# An antibody meets a cupin: reading an interface edit by edit

Let's begin with an arginine. It sits in a loop of our target, a cupin type-2 domain-containing protein from Rhodospirillales, and both chains of our antibody Fv reach toward it.

Here is the target: MHVFDLEKEQEFNAEKHVEKILKTVGGGDVTVACWEPGQKSPNHCHPDATEIYFCFEGGGIMKTNDSQVDIIPGSFVVHPPGEVHEYTNGRERTMLFRVRYGKDMASQHV

And here is the starting binder: VH: EVQLVESGGGLVQPGGSLRLSCAASGFTSSHGTMHWVRQAPGKGLEWVGLISLRRGETIYDPKFQDRATISADNSKNTAYLQMNSLRAEDTAVYYCARGEAVSFPYWGQGTLVTVSS VL: DIQMTQSPSSLSASVGDRVTITCRASRDIAELLNWYQQKPGKAPKVLIYYADRLEEGVPSRFSGSGSGTDYTLTISSLQPEDFATYYCLQEKSPPWTFGQGTKVEIK

A model of the two together, with the target as the first chain:
């Protein structure tokens, strides 16, 4: 059994968002991503991996090629393999919990 | 039905202090930020600062940081603005506003503070 | 601090006219820009957030556009109730800063 406290694991950086892998599990990972206001991840996809995001705190805008949605605390987003996506953080510090699993764990920037 | 109501405005002498309240009702979430924004008569909007409702963290415009304090009492659903060392240029309508992560839709109707001898 | 320069400072237009208002940021704000309408004696009201997303309940004649440093609010067919002052607000980095405002007068 592995137990994590997301608030204790949080880590922020003024220059860019921080992705902190808490554990590699079953060929994937569990990660907390921490965002200062206005920080933006690159537009990317995982060709063979699924990413699941859960917004624990804060929020922002998640975009795909075809849609964009507001992310708020409690939001639960599934990106299937190959879906290009980009996150822009809003006005608050944000913690997104992420699960990634599948055959290809490397991100592909677009 | 969501509502923000400011109170505590009125006439204050130069060098005095103000303590404003923003009572919130109808909100079902403790997430988001509470902001104070002011507007001098005939002038534009000026952001004073915010408090994160979950974290309790505050951010101020630097020009107010030495004399402004924003706080919140989540058990009363109320945020506060304290400002000291008031001057005539602090005469304004003071608004509270509540934001969620990407939208800023909820504003009170404001409370007037007049700083005059 | 990010400076917001809004233009024009005022304009007069007729009912039915297309009106555009611009905001320029001193650096890239990544579409973290809101537009507000304020009528005399009233609190500001949000129209647009994230540069181009219409707030619920706002008439479709309002639209936002832009990216990077340059942003535009458009009223496609001005109505009598659109007499107001309009402000942009950046939320990329604190302190959050408003533009100076644009007063729209109906002829």
């Amino acid at each position: 059994m592995h137990v994590f406290d997301l608030e204790k694991e949080q880590e922020f950086n003024a220059e860019k968002h921080v992705e902190k892998i808490l554990k590699t599990v079953g060929g994937g990972d569990v990660t907390v991503a921490c965002w200062e206001p206005g920080q933006k991840s690159p537009n990317h996809c995982h060709p063979d991996a699924t990413e699941i995001y859960f917004c624990f705190e804060g929020g922002g805008i998640m975009k795909t090629n075809d849609s964009q949605v507001d992310i708020i605390p409690g939001s639960f987003v599934v990106h299937p393999p190959g879906e290009v996506h980009e996150y822009t953080n809003g006005r608050e510090r944000t913690m997104l919990f992420r699960v990634r699993y599948g055959k290809d764990m490397a991100s592909q920037h677009v | 039905e969501v509502q923000l109501v400011e109170s505590g405005g009125g006439l204050v002498q130069p060098g005095g202090s103000l303590r404003l309240s923003c009572a919130a009702s109808g909100f079902t979430s403790s997430h988001g930020t509470m902001h104070w924004v002011r507007q001098a008569p005939g002038k534009g909007l000026e952001w004073v600062g915010l408090i994160s409702l979950r974290r309790g963290e505050t951010i101020y415009d630097p020009k107010f940081q030495d004399r402004a304090t924003i706080s919140a009492d989540n058990s009363k659903n109320t945020a506060y603005l304290q400002m000291n060392s008031l001057r005539a240029e602090d005469t304004a309508v003071y608004y509270c506003a509540r934001g969620e992560a990407v939208s800023f839709p909820y504003w009170g109707q404001g409370t007037l503070v007049t700083v005059s001898s | 601090d990010i400076q917001m320069t809004q233009s024009p400072s005022s304009l007069s237009a007729s009912v039915g006219d297309r009106v555009t208002i611009t905001c320029r940021a001193s650096r890239d704000i990544a579409e973290l820009l809101n537009w507000y309408q304020q009528k005399p004696g009233k609190a500001p009201k949000v129209l647009i957030y994230y540069a181009d997303r219409l707030e619920e309940g706002v008439p479709s004649r309002f639209s936002g556009s832009g990216s990077g440093t340059d942003y535009t609010l458009t009223i496609s067919s001005l109505q009598p109730e659109d007499f107001a002052t309009y402000y942009c607000l950046q939320e990329k980095s604190p302190p959050w800063t408003f533009g100076q405002g644009t007063k729209v007068e109906i002829k």

That arginine is R91. Target residues carry no prefix, the binder's heavy and light chains are marked H: and L:, and numbering is sequential along each chain. Every structure and outcome you will meet is a computed prediction, never a measurement.

At the outset, L:E91 forms a salt bridge with R91, L:W96 lies against it, and CDR-H3 makes backbone hydrogen bonds to it. Farther out, H:R54 and H:R55 meet an acidic patch around E7 and E57. We compare each trial with the best design so far, the parent sequence.

## H:A101->L

If we make H:A101->L, binding is predicted to suffer. This CDR-H3 alanine rests against G59 and forms a backbone-to-backbone hydrogen bond with R91. The leucine variant cannot be placed reliably, so we can only infer that this close approach leaves little room for a larger side chain.

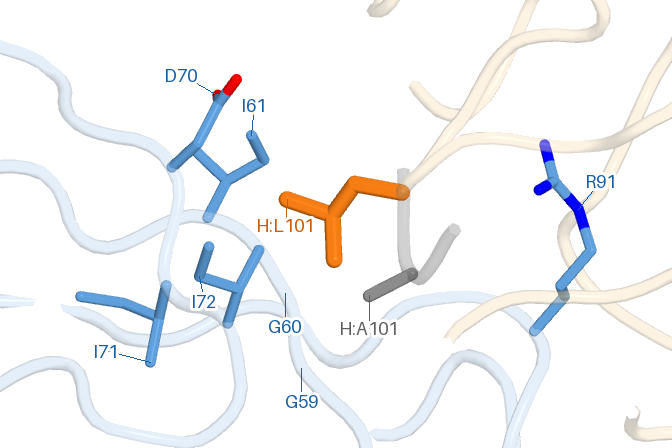
H:A101->L near G59, I72 and R91, with the old side chain gray, the new one orange and target residues blue. Only one of the repeated predictions is pictured each time, with dashes for its possible hydrogen bonds; the description keeps to bonds found in a majority of the models.

## L:K92->V

Next is L:K92->V, in CDR-L3. Predicted affinity: maintained. Lysine touches G38 and hydrogen-bonds to its backbone, while valine merely grazes P37 and G38. New contacts, including L:A30 against G38, may compensate. The parent sequence stays.

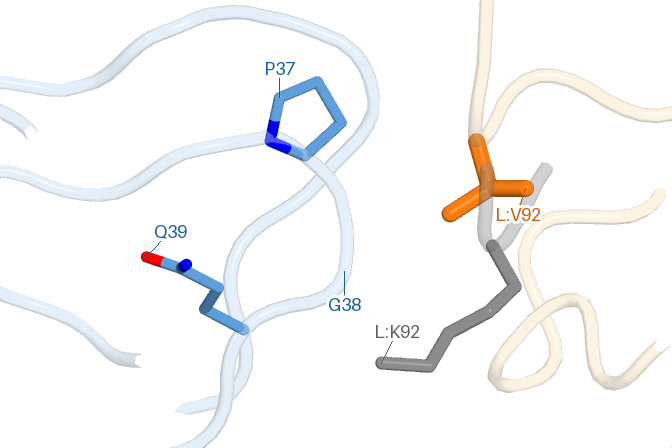
L:K92->V beside P37, G38 and Q39.

## H:E100->Y

The H:E100->Y variant is expected to bind better. Glutamate offers a backbone hydrogen bond to R91, with no salt bridge for its charge. Tyrosine lies against I72 and P73, and an aromatic ring plausibly suits that nonpolar surface. We carry it forward as the parent sequence.

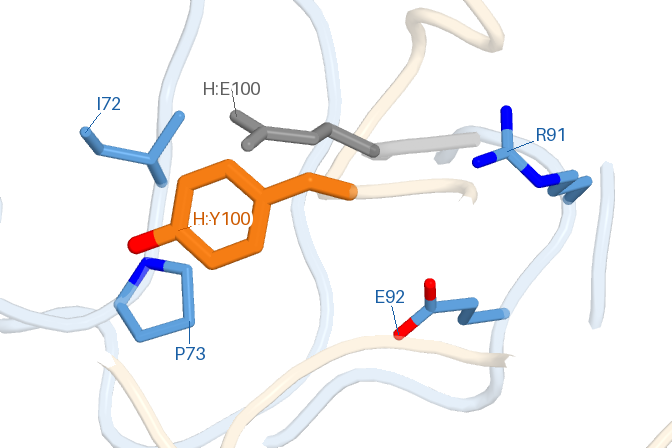
H:E100->Y with I72, P73, R91 and E92.

## H:S103->R

With H:S103->R, predicted binding hardly moves. Arginine keeps serine's backbone hydrogen bond to R91 and adds a salt bridge with D70. But L:R53 already pairs with that aspartate in the starting design, so another positive charge may add little. Serine stays.

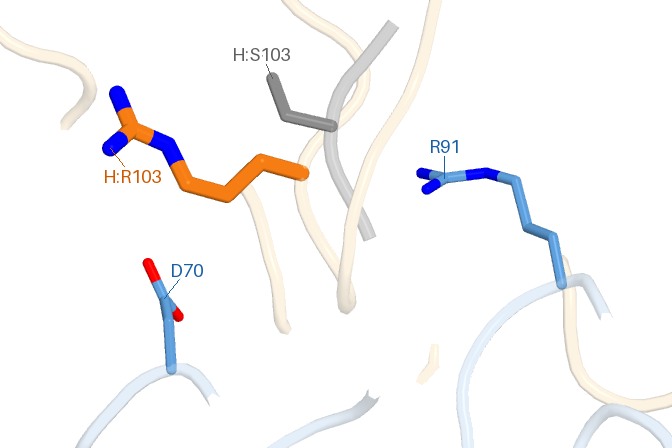
H:S103->R with D70 and R91.

## H:H31->Y, H:G99->Y, H:A101->G and H:V102->F

Now take H:H31->Y, H:G99->Y, H:A101->G and H:V102->F together. Predicted affinity: worsened. H:Y31 keeps P73 but loses E57, and H:Y99 presses against R91. H:G101 bonds to R91 through its backbone but gives up I72. H:F102 spreads across G60, I61 and G90, without valine's backbone bond to R91. The added rings may crowd the site, though we cannot single out an edit.

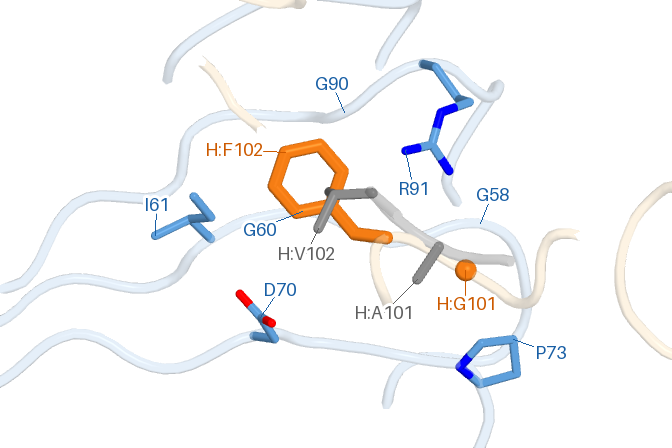
H:V102->F and H:A101->G near G60, I61, G90 and R91.

## L:K92->V, with H:Y100 present

On the current parent sequence, L:K92->V is expected to weaken binding. Here lysine hydrogen-bonds to the backbone of P37 and touches G38, and valine only brushes them. No compensating contacts appear this time, which may explain why the same edit fares differently. Lysine stays.

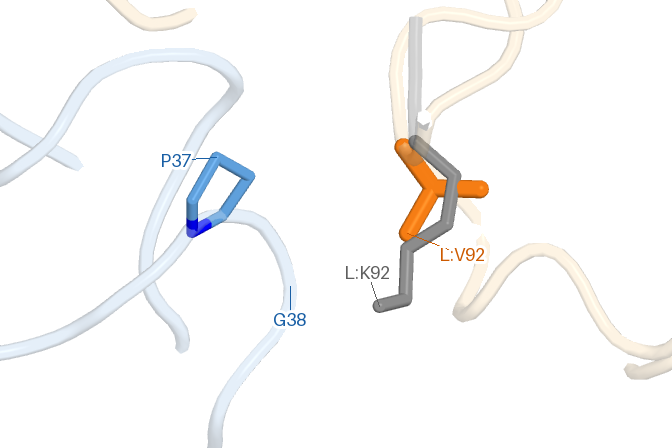
L:K92->V beside P37 and G38.

## H:T33->Y, H:R54->H, H:R55->Y and H:S103->E

If we combine H:T33->Y, H:R54->H, H:R55->Y and H:S103->E, predicted binding falls sharply. In the parent sequence, H:T33 touches E92, H:S103 bonds to R91, H:R54 pairs with E7 and E57, and H:R55 engages E57 and Q10. The variant has no dependable binding arrangement. Removing the positive charges facing the acidic patch is a plausible cause, but the other edits could contribute.

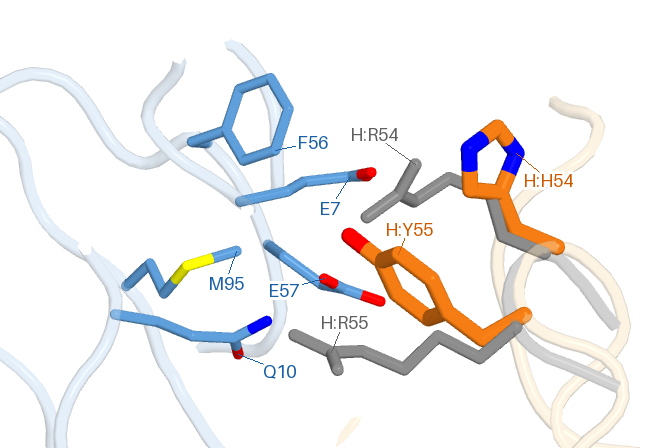
H:R55->Y and H:R54->H near E7, Q10 and E57, with the variant laid onto the earlier design's pose.

## H:G99->K, H:V102->I, H:S103->P and L:Y50->F

Next come H:G99->K, H:V102->I, H:S103->P and L:Y50->F. Predicted affinity: much worse. Beforehand, H:G99 skims R91 and E92, H:V102 and H:S103 make backbone bonds to R91, and L:Y50 covers I61 and T88. Afterward, the complex is too uncertain to read. Proline restricts the backbone and lysine brings positive charge near R91, so either might disturb CDR-H3, but neither is tested alone.

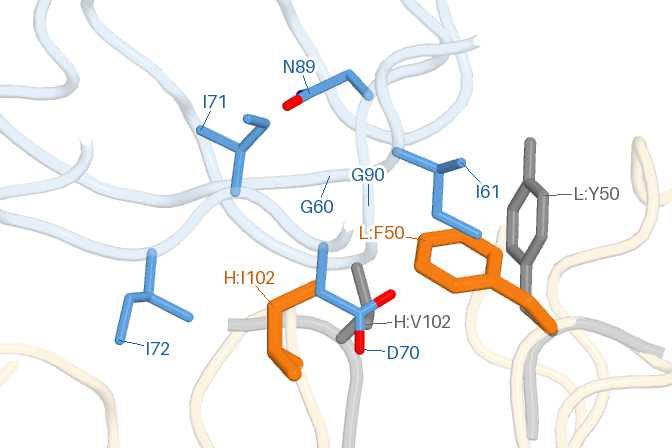
H:V102->I and L:Y50->F near G60, I61 and D70.

## L:N34->D

The L:N34->D variant is expected to bind less well. This CDR-L1 asparagine has no lasting target contact, whereas aspartate forms a salt bridge with R91. Meanwhile, H:Y100 loses P73 and H:S103 loses its bond to R91. Perhaps the new charge pair pulls the interface out of alignment. We keep asparagine.

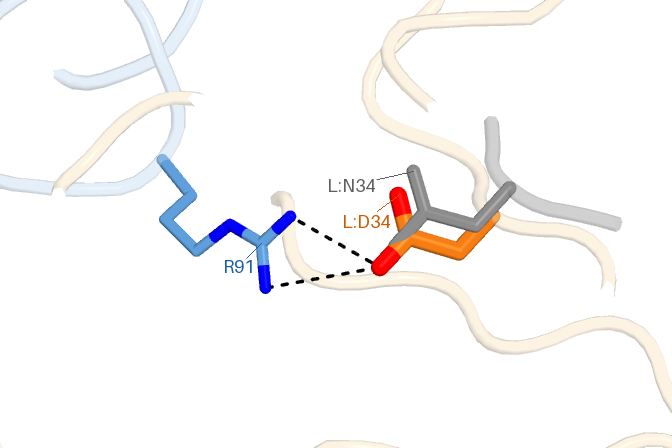
L:N34->D beside R91.

## L:P94->K

With L:P94->K, binding would probably be about the same. The CDR-L3 proline makes no persistent contact, and lysine only grazes R91. H:Y100 and H:A101 gain backbone bonds to R91, while contacts with E92, Q10 and P73 disappear. It looks like an even trade, and the parent sequence stands.

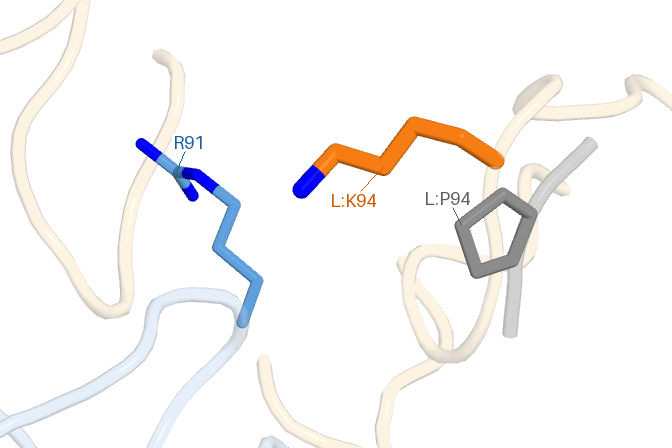
L:P94->K beside R91.

## H:G99->A

Now H:G99->A by itself. Predicted affinity: maintained. Glycine skims R91 and E92, and alanine just reaches R91. A few contacts fade, including H:F104 against R91. A methyl group seems tolerable here, but we do not carry it forward from this trial.

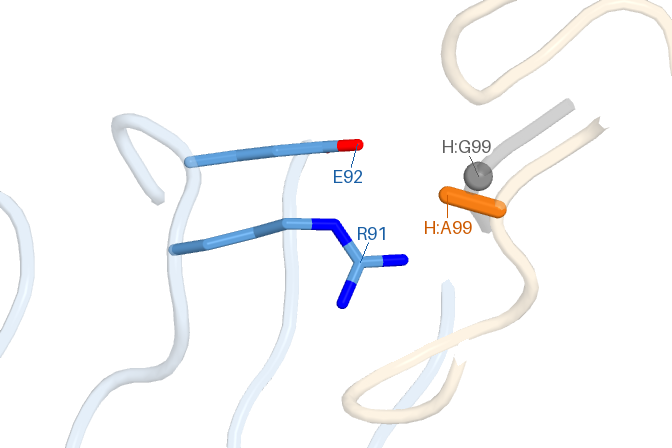
H:G99->A near R91 and E92.

## H:G99->A, H:P105->I, L:K92->V and L:P94->K

Together, H:G99->A, H:P105->I, L:K92->V and L:P94->K are expected to strengthen binding. H:A99 now settles against R91, as does H:I105, where proline had no stable contact. L:V92 gives up lysine's hydrogen bond to P37, and L:K94 brushes P37 and R91. L:L32 also closes on R91, so a snugger nonpolar surround may be helping.

Notice that three of these edits bring no predicted gain singly. H:P105->I is never tried alone, so we cannot separate its effect from cooperation among them. All four enter the parent sequence.

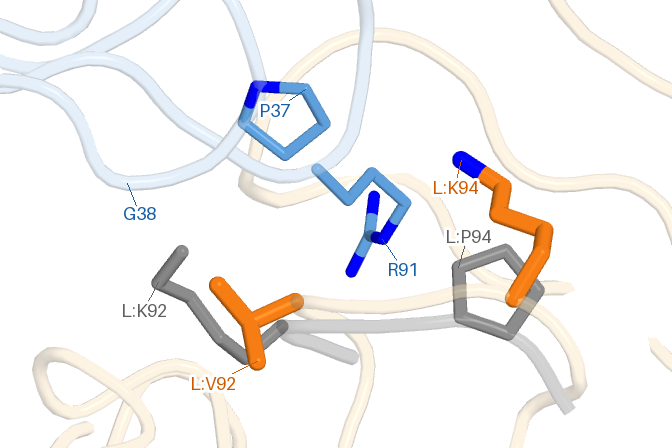
L:K92->V and L:P94->K with P37, G38 and R91.

## H:S52->K, H:Y100->D, H:A101->G and L:V92->K

If we make H:S52->K, H:Y100->D, H:A101->G and L:V92->K, predicted binding declines. H:K52 skims E57 and E92, which serine does not engage, and L:K92 regains its bond to the P37 backbone. However, H:D100 leaves P73, and H:G101 loses I72 and the bond to E92. Uncovering that nonpolar patch would fit our earlier tyrosine result, though the edits are confounded.

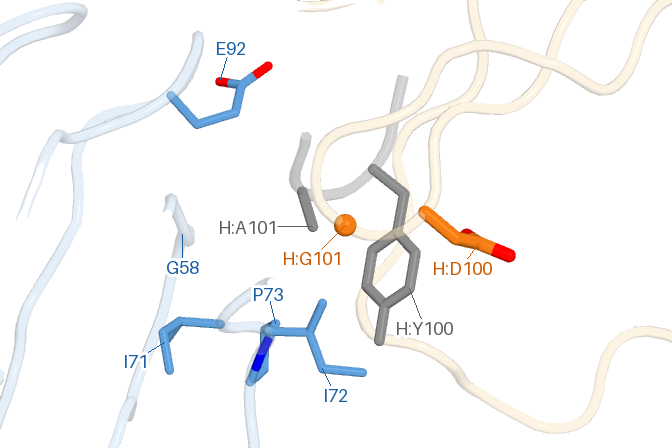
H:A101->G and H:Y100->D near I72, P73 and E92.

## H:F104->S

H:F104->S comes next. Predicted affinity: improved. By now this CDR-H3 phenylalanine makes only glancing contact with I72 and R91, and serine just grazes R91. H:Y100 regains I72 and H:S103 recovers its backbone bond to R91, although H:V102 and H:I105 lose contacts with that arginine. Removing an underused ring may let the loop settle. This becomes the parent sequence.

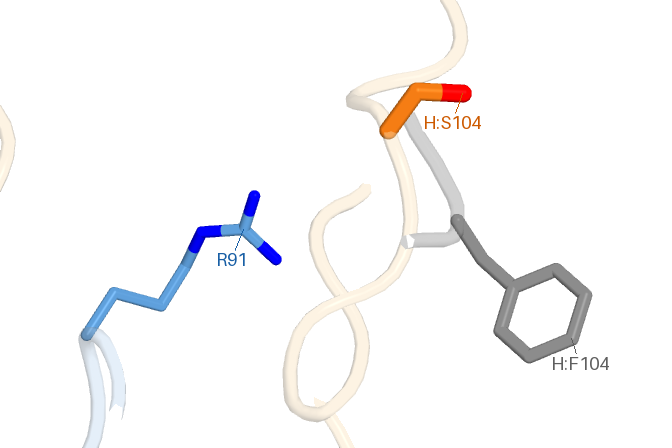
H:F104->S beside R91, with the old binder laid onto the new pose.

## H:A101->D

The H:A101->D variant is expected to bind far less well. Like alanine, aspartate touches I72 and makes a backbone bond to R91, but the bond to E92 goes, and H:Y100 loses P73. Those changes hardly explain so large a drop. We may be paying to bury a negative charge beside nonpolar I72 and near acidic E92. Alanine stays.

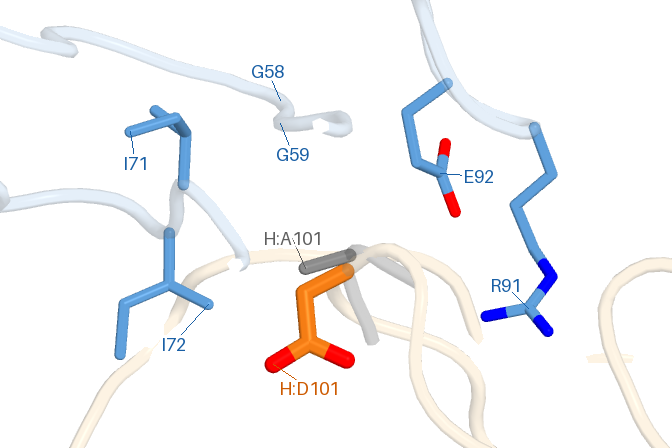
H:A101->D with G59, I72, R91 and E92.

## H:S52->R

With H:S52->R, in CDR-H2, binding would probably be unchanged. Serine makes no sustained contact, while arginine forms a salt bridge with E57. But H:R54 loses its bridge to E7, suggesting that we have mostly rearranged the charge pairs. We keep the parent sequence.

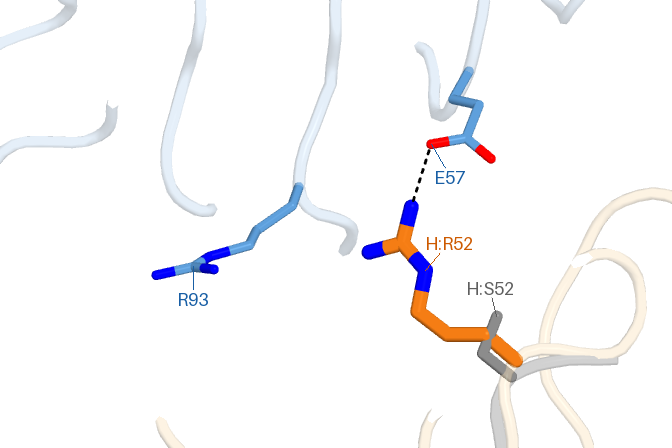
H:S52->R with E57 and R93.

## The resulting design

Our best design carries H:G99->A, H:E100->Y, H:F104->S, H:P105->I, L:K92->V and L:P94->K. It is predicted to bind far better than the starting binder, with a confidently modelled interface.

Here is its sequence: VH: EVQLVESGGGLVQPGGSLRLSCAASGFTSSHGTMHWVRQAPGKGLEWVGLISLRRGETIYDPKFQDRATISADNSKNTAYLQMNSLRAEDTAVYYCARAYAVSSIYWGQGTLVTVSS VL: DIQMTQSPSSLSASVGDRVTITCRASRDIAELLNWYQQKPGKAPKVLIYYADRLEEGVPSRFSGSGSGTDYTLTISSLQPEDFATYYCLQEVSKPWTFGQGTKVEIK

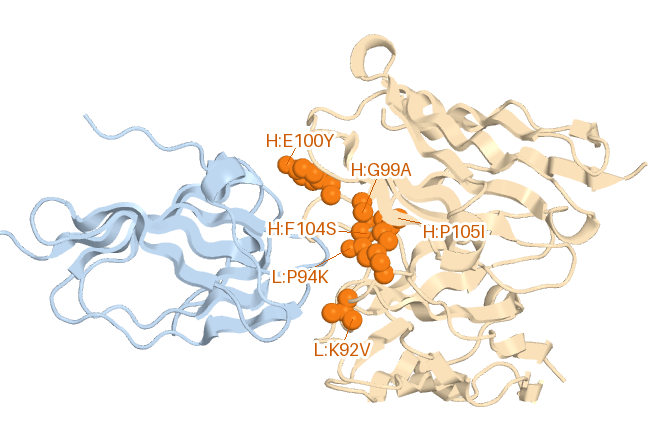
The whole final complex, with the target pale blue, the binder pale orange and side chains that differ from the start as orange spheres.

## What this target wants

So we return to R91. The predictions favor surrounding it with the acidic L:E91, the aromatic L:W96, the nonpolar L:L32 and H:A99, and backbone hydrogen bonds from CDR-H3. Within that loop, they favor tyrosine at H:100 over I72 and P73, a small, uncharged alanine at H:101, and serine over phenylalanine at H:104.

Around the edge, the modelled interface keeps complementary charges: H:R54 and H:R55 at the E7 and E57 patch, L:R53 at D70, and L:E31 at K40. H:V102 covers G60 and L:Y50 covers I61, though none of these edge positions is tested alone.

The predictions argue against leucine or aspartate at H:101, an acid at H:100, and an extra acid at L:34. Added salt bridges bring no predicted gain in these trials, so judge each one by what it displaces, and judge each edit in the sequence that will carry it.